Nanobody mutations against a bacterial virulence factor domain

The surface covered by this nanobody was built from helices, neighbouring strands and a short loop, with charged side chains lying beside hydrophobic ones. It belonged to a bacterial virulence factor domain-containing protein. All structures and outcomes here were computed from models of the interface, and none was measured.

Target sequence: MAQRILVFWRDIPAQVIVRAGRRTARRTLSARFQEAIDRAAMRAGLTGTDAYLAAWRRSDPEPCGEDPEAEADRLAAEIEAAYPPERLRRLVVAGGHEPMDEPPSNRETSRR

Starting nanobody: QVQLVETGGGLVQPGGSLRLSCTASGFTSGFGIMYWVRQAPGKGLEWLSGITIYSGDTSYARSVKGRFTISRDNAKNTLYLQMNSLQPDDTAVYFCVKAVYEPSGGSPVLYWGQGTQVTVSS

Structure prediction before any mutation:
Amino acid sequence: MAQRILVFWRDIPAQVIVRAGRRTARRTLSARFQEAIDRAAMRAGLTGTDAYLAAWRRSDPEPCGEDPEAEADRLAAEIEAAYPPERLRRLVVAGGHEPMDEPPSNRETSRR
Amino acid sequence: QVQLVETGGGLVQPGGSLRLSCTASGFTSGFGIMYWVRQAPGKGLEWLSGITIYSGDTSYARSVKGRFTISRDNAKNTLYLQMNSLQPDDTAVYFCVKAVYEPSGGSPVLYWGQGTQVTVSS
Repeated sequence: MAQRILVFWRDIPAQVIVRAGRRTARRTLSARFQEAIDRAAMRAGLTGTDAYLAAWRRSDPEPCGEDPEAEADRLAAEIEAAYPPERLRRLVVAGGHEPMDEPPSNRETSRR
Repeated sequence: QVQLVETGGGLVQPGGSLRLSCTASGFTSGFGIMYWVRQAPGKGLEWLSGITIYSGDTSYARSVKGRFTISRDNAKNTLYLQMNSLQPDDTAVYFCVKAVYEPSGGSPVLYWGQGTQVTVSS
């Protein structure tokens, strides 16, 4: 069963990974994502080696299509489209964090 | 092959100045973050300053803010640290460090220079 994993720095995506058994496909997102990560890290003051490294994370694996190369291409394209320049700029200004889902409801549960 | 080479260390009197240089080679990306860190005798690593390669944004540790200035010459792929008002407790080995995200490993990678000795003593 194939699974997908996203690699983030805080909430800024960097890479898509798809695994199917022993096969792995990886797609690095376009350079604007790395630029955004670098700028966000510097603005947040997370420039020390420990804090910067600790902010890299992987998503939980999720089921996906069985062809790793095709699935990785498709997911990378989805992410590229979901993060237009304006969204990345807001992430940079916020230090790599998505805008909070503020009340009136629960901030975490309202994200669904 | 990736390489970071520091130069500019040496012996200086208290109150003096030095400029460290770090030349980066073998990198194909114009992105990443470069740092200066130091290690005094018998102590751990201390982060001093960082700069983003593409946008030039900078940050400083409180211990050196106002005395040290990080800068970069993009054309020469060279990182600088101007150190002013040096005191004996600035004595350390100074390292140039570059952080990049490496896609093949799916994780960030730190590259380290070999370090350059700075000694502040009368």

Each trial made a mutation in the reference, the best design up to that point, and was compared with it.

The first trial changed P to L at position 103 in CDR3, where the proline's backbone hydrogen-bonded to target Q15. Predicted binding was essentially unchanged, and proline stayed. Leucine kept the bond and touched target T28, a contact that apparently added little.

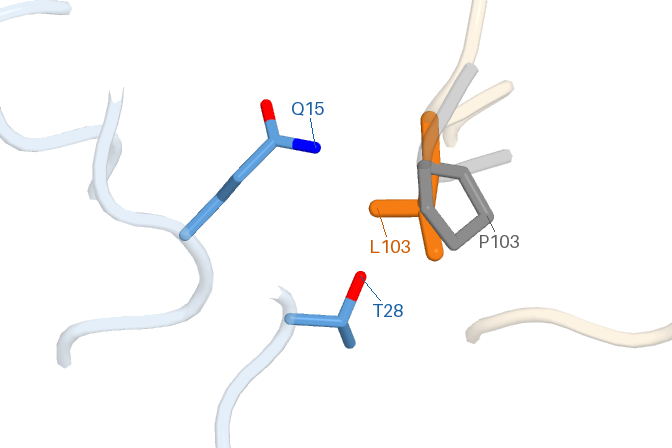
P to L at position 103, with the old side chain gray, the new one orange, and target Q15 and T28 blue. Here and below, any dashes link polar atoms that lie close in one sampled model; the text counts only contacts that most of the models share.

Next came Y to F at position 35 in CDR1, where tyrosine rested against target T47 and T49. Predicted affinity increased greatly, and this variant became the reference. Phenylalanine still met T49 but no longer T47. Burying a hydroxyl without a good hydrogen-bond partner is costly, so removing it may have relieved that penalty.

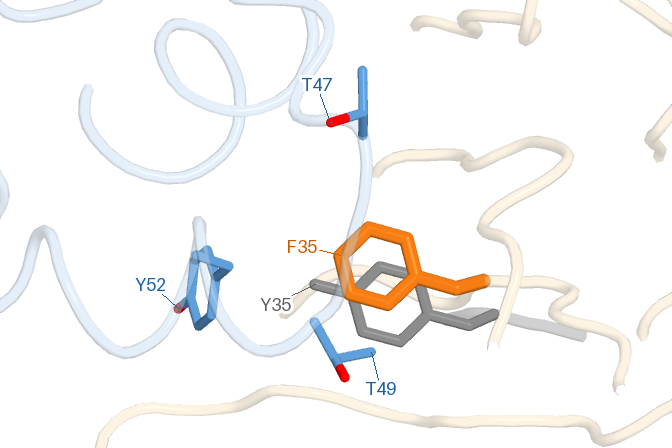
Y to F at position 35, beside target T47, T49 and Y52.

The third trial changed Y to D at position 101 in CDR3. Tyrosine lay against target V7, Q15 and W56 and hydrogen-bonded to Q15. The variant was far less likely to bind, by the model, and could not be placed reliably on the target. A short, charged side chain was probably a poor substitute for a ring on this largely hydrophobic patch.

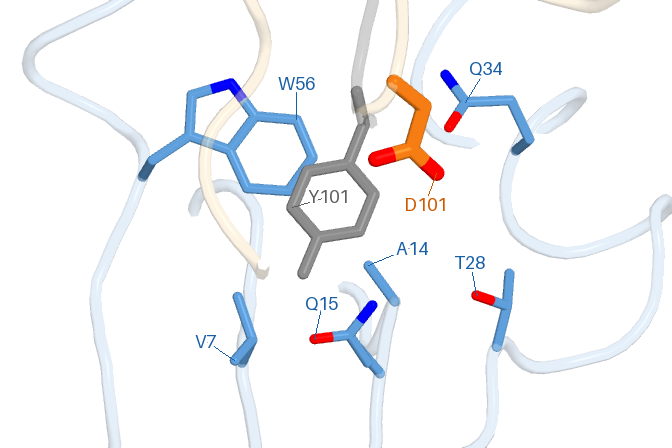
Y to D at position 101, near target V7, Q15 and W56.

In CDR1, I to L at position 33 altered a residue that touched target D38 and M42 in the reference. The mutation was predicted to be severely damaging, and the binding arrangement became uncertain. Leucine matches isoleucine in size but branches farther from the backbone, which suggests that shape mattered here.

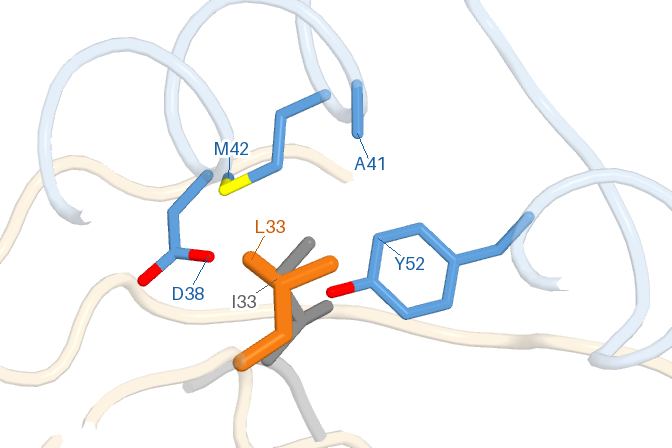
I to L at position 33, with target D38, A41, M42 and Y52.

Y to A at position 101 removed the ring that met target V7, Q15 and W56. Predicted affinity decreased sharply, and no dependable complex emerged. Alanine carries no charge, so the missing ring was the simplest explanation for both this result and the one with aspartate.

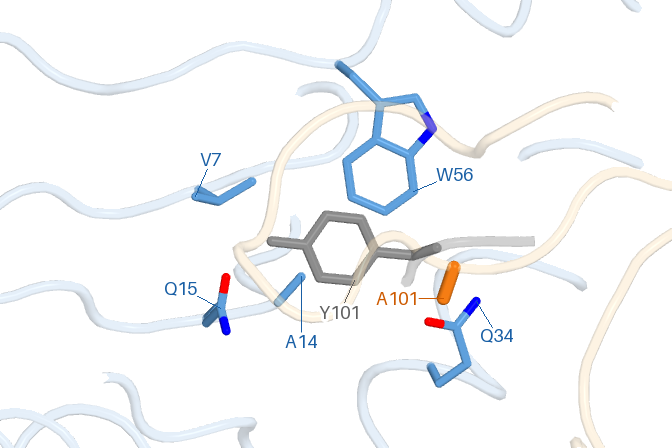
Y to A at position 101, overlaid on the reference pose near target V7, Q15 and W56.

The sixth trial changed P to T at position 103. In the current reference, proline touched target T28 as well as bonding to Q15 through its backbone. Predicted binding was reduced. Threonine kept both interactions, so the contacts did not explain why it fared worse than proline when leucine had been tolerated.

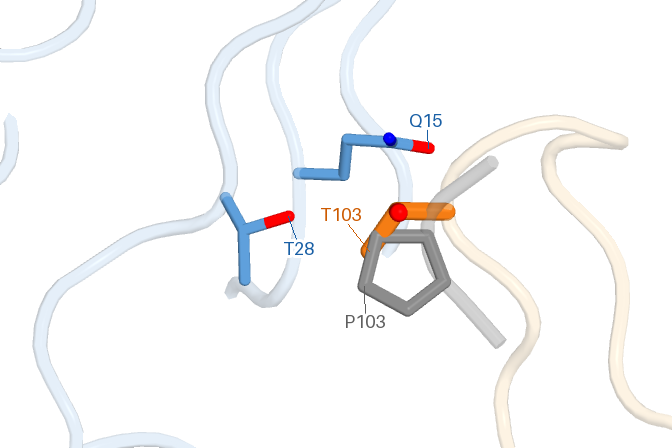
P to T at position 103, beside target Q15 and T28.

In CDR2, S to R at position 55 replaced a small residue lying against target R39. By the model, the variant was much less likely to bind. Arginine formed a salt bridge with target E35 but also brought its positive charge close to R39, and that repulsion may have outweighed the new pairing.

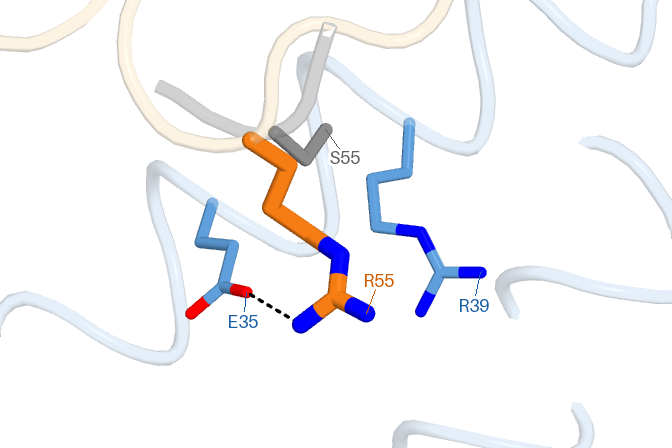
S to R at position 55, with target E35 and R39.

I to H at position 33 put a polar ring where isoleucine had met target D38 and M42. Predicted binding was greatly reduced, leaving no trustworthy contacts to inspect. As with leucine, a mismatch in shape was plausible, perhaps compounded by polarity.

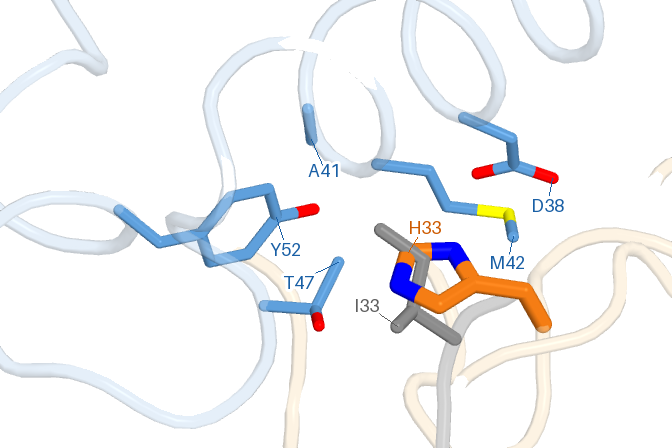
I to H at position 33, near target D38, M42 and Y52.

The ninth trial changed L to H at position 110 in CDR3, where leucine leaned on target T49 and L53. Predicted affinity decreased. Histidine kept those neighbours, hydrogen-bonded to T49 and reached target D50. Elsewhere, binder F31 traded target A31 for A14, T28 and I37, binder G32 lost its hydrogen bond to target D38, and binder I33 lost contact with D38 too. The disturbance in CDR1 probably cost more than the local gains were worth.

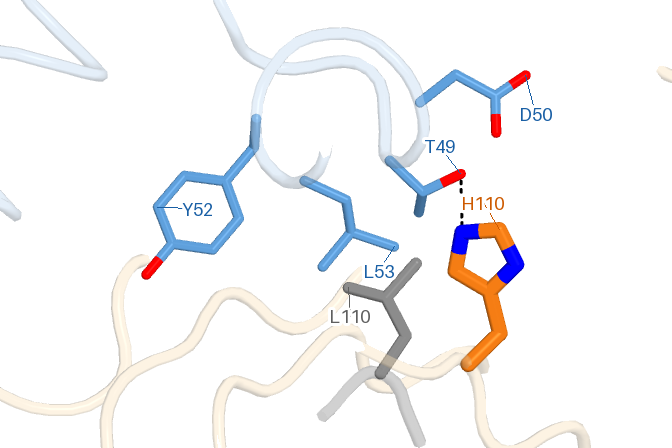
L to H at position 110, beside target T49, D50 and L53.

Nearby, P to V at position 108 replaced a proline seated against target L53 and W56. This was predicted to be damaging. Valine touched the same residues, so the contacts offered no explanation, though proline's rigidity may have helped shape CDR3.

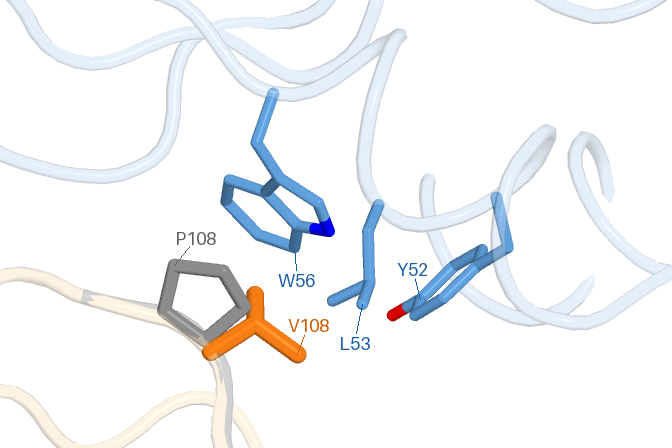
P to V at position 108, with target Y52, L53 and W56.

S to T at position 59 added a methyl group to a CDR2 residue adjoining target M42. The variant was less likely to bind, by the model. Threonine still touched M42, and the contacts left the cause unclear.

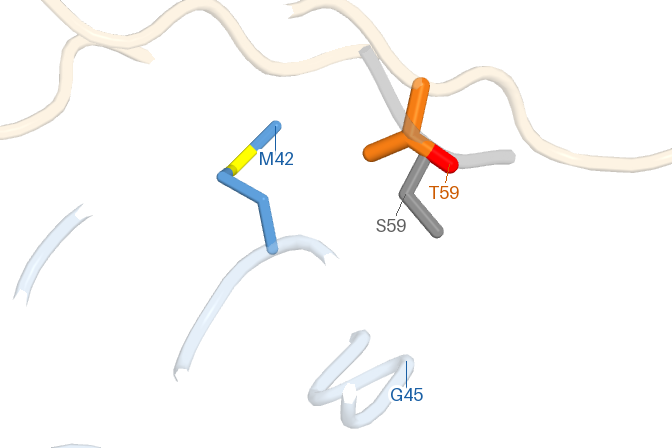
S to T at position 59, near target M42 and G45.

The twelfth trial changed G to N at position 32 in CDR1, where the glycine backbone hydrogen-bonded to target D38. Predicted affinity decreased steeply, and the nanobody's placement became doubtful. Such a close backbone approach may have left no room for a side chain.

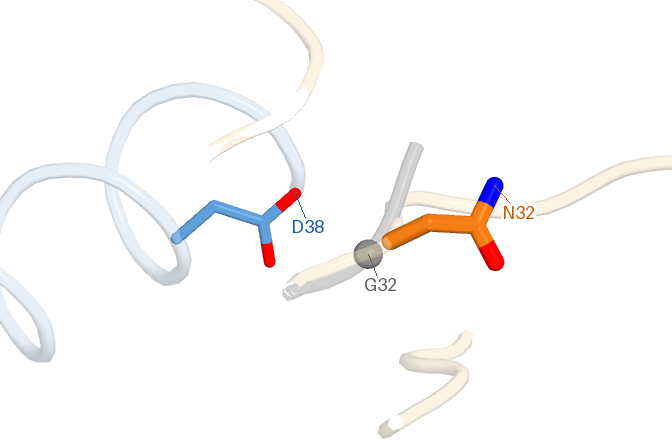
G to N at position 32, overlaid on the reference pose beside target D38.

Y to F at position 101 took the hydroxyl off the tyrosine that contacted target V7, Q15 and W56 and hydrogen-bonded to Q15. Predicted binding was improved, and the variant became the reference. Phenylalanine gave up that bond but kept the packing and added target A14. The backbones of binder S104 and G105 gained hydrogen bonds to target R26 and R58, respectively, and binder D57 reached target M42. Taken with the aspartate and alanine results, this suggested that the ring was what counted, and that CDR3 settled better without the hydroxyl.

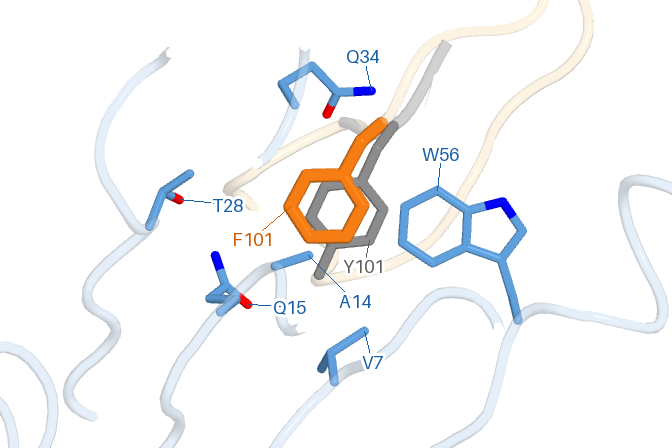
Y to F at position 101, with target V7, A14, Q15 and W56.

I to P at position 33 replaced an isoleucine that now touched target Y52 along with D38 and M42. The mutation was predicted to be highly damaging, and the model gave no reliable bound position. Proline likely failed to fill isoleucine's space, and may also have strained the backbone.

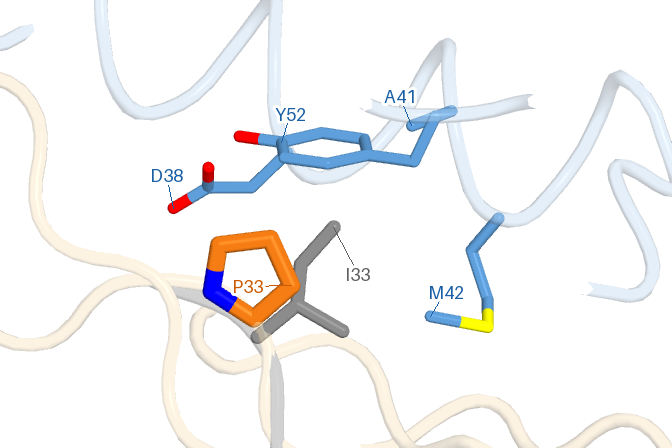
I to P at position 33, overlaid on the reference pose near target D38, M42 and Y52.

G to A at position 106 added a methyl group where the CDR3 backbone hydrogen-bonded to target R58. Predicted binding was strongly reduced. Alanine only grazed target V7, Q15, I17, R26 and R58. Binder S104 lost its bond to R26, while binder F101 and D57 parted from target A14 and M42, respectively. The loop probably needed glycine's small size or flexibility to lie close to the target.

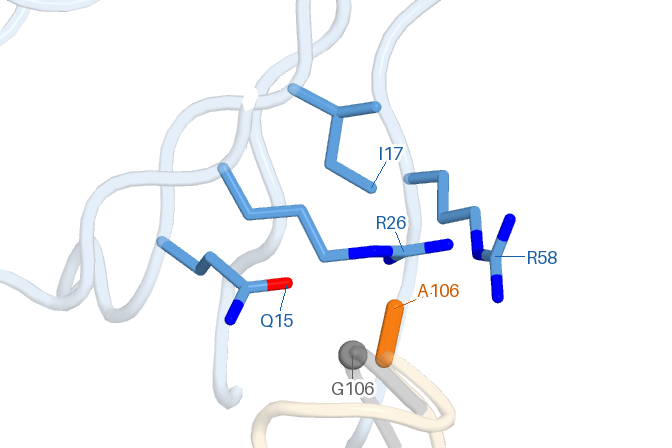
G to A at position 106, beside target Q15, I17, R26 and R58.

G to Y at position 32 placed an aromatic ring on the residue whose backbone bonded to target D38. By the model, binding became far less likely, with no credible arrangement of the complex. Crowding was again a possible cause.

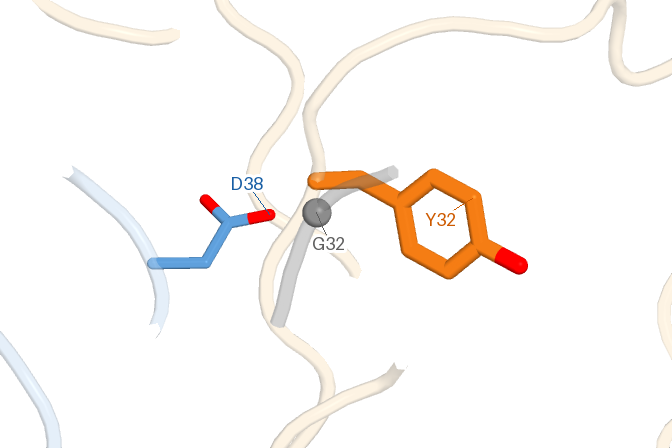
G to Y at position 32, overlaid on the reference pose near target D38.

G to L at position 32 put an aliphatic side chain at the same backbone contact with target D38. Predicted affinity decreased greatly, and the pose was again uncertain. Polar, aromatic and aliphatic replacements had fared alike, pointing to a lack of space or a backbone conformation that favors glycine.

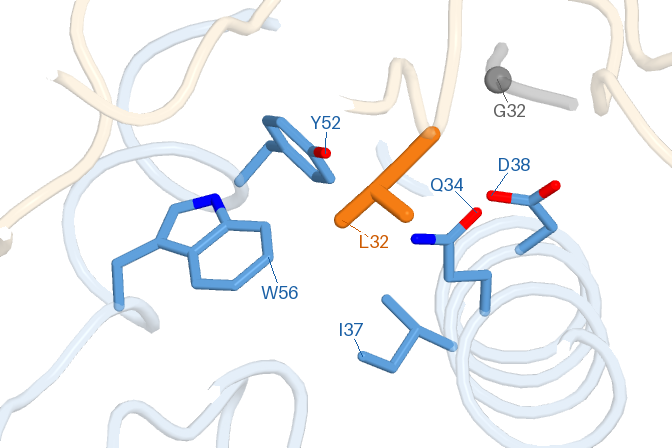
G to L at position 32, with target Q34, I37, D38, Y52 and W56.

The best design overall carried Y to F at position 35 and Y to F at position 101. Its predicted binding was greatly improved over the start, and its interface was modelled with confidence.

Final nanobody: QVQLVETGGGLVQPGGSLRLSCTASGFTSGFGIMFWVRQAPGKGLEWLSGITIYSGDTSYARSVKGRFTISRDNAKNTLYLQMNSLQPDDTAVYFCVKAVFEPSGGSPVLYWGQGTQVTVSS

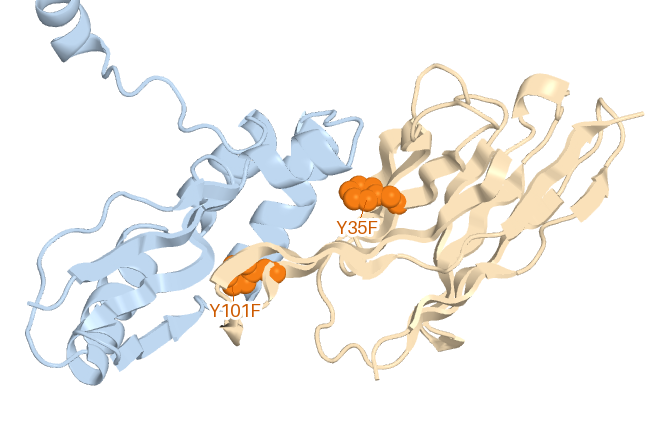
The final complex, with the target pale blue, the binder pale orange and the side chains that differ from the start as orange spheres.

Against this target, the predictions favored phenylalanine over tyrosine at binder position 35, facing target T49, and at position 101, facing target V7, A14, Q15 and W56. They favored glycine at 32 and isoleucine at 33 against target D38, and glycine at 106, where the CDR3 backbone bonded to the target's strands. Binder P108 and L110 supplied nonpolar cover around target L53, while serine was preferred at 55 and 59, beside target R39 and M42. Position 103 accepted proline or leucine. The salt bridge from binder D57 to target R39 was present but went untested.

The changes to avoid, by the model, were above all removing the ring at 101, giving either glycine a side chain, reshaping binder I33 and placing arginine beside target R39. Threonine at 59 or 103, valine at 108 and histidine at 110 carried smaller predicted costs.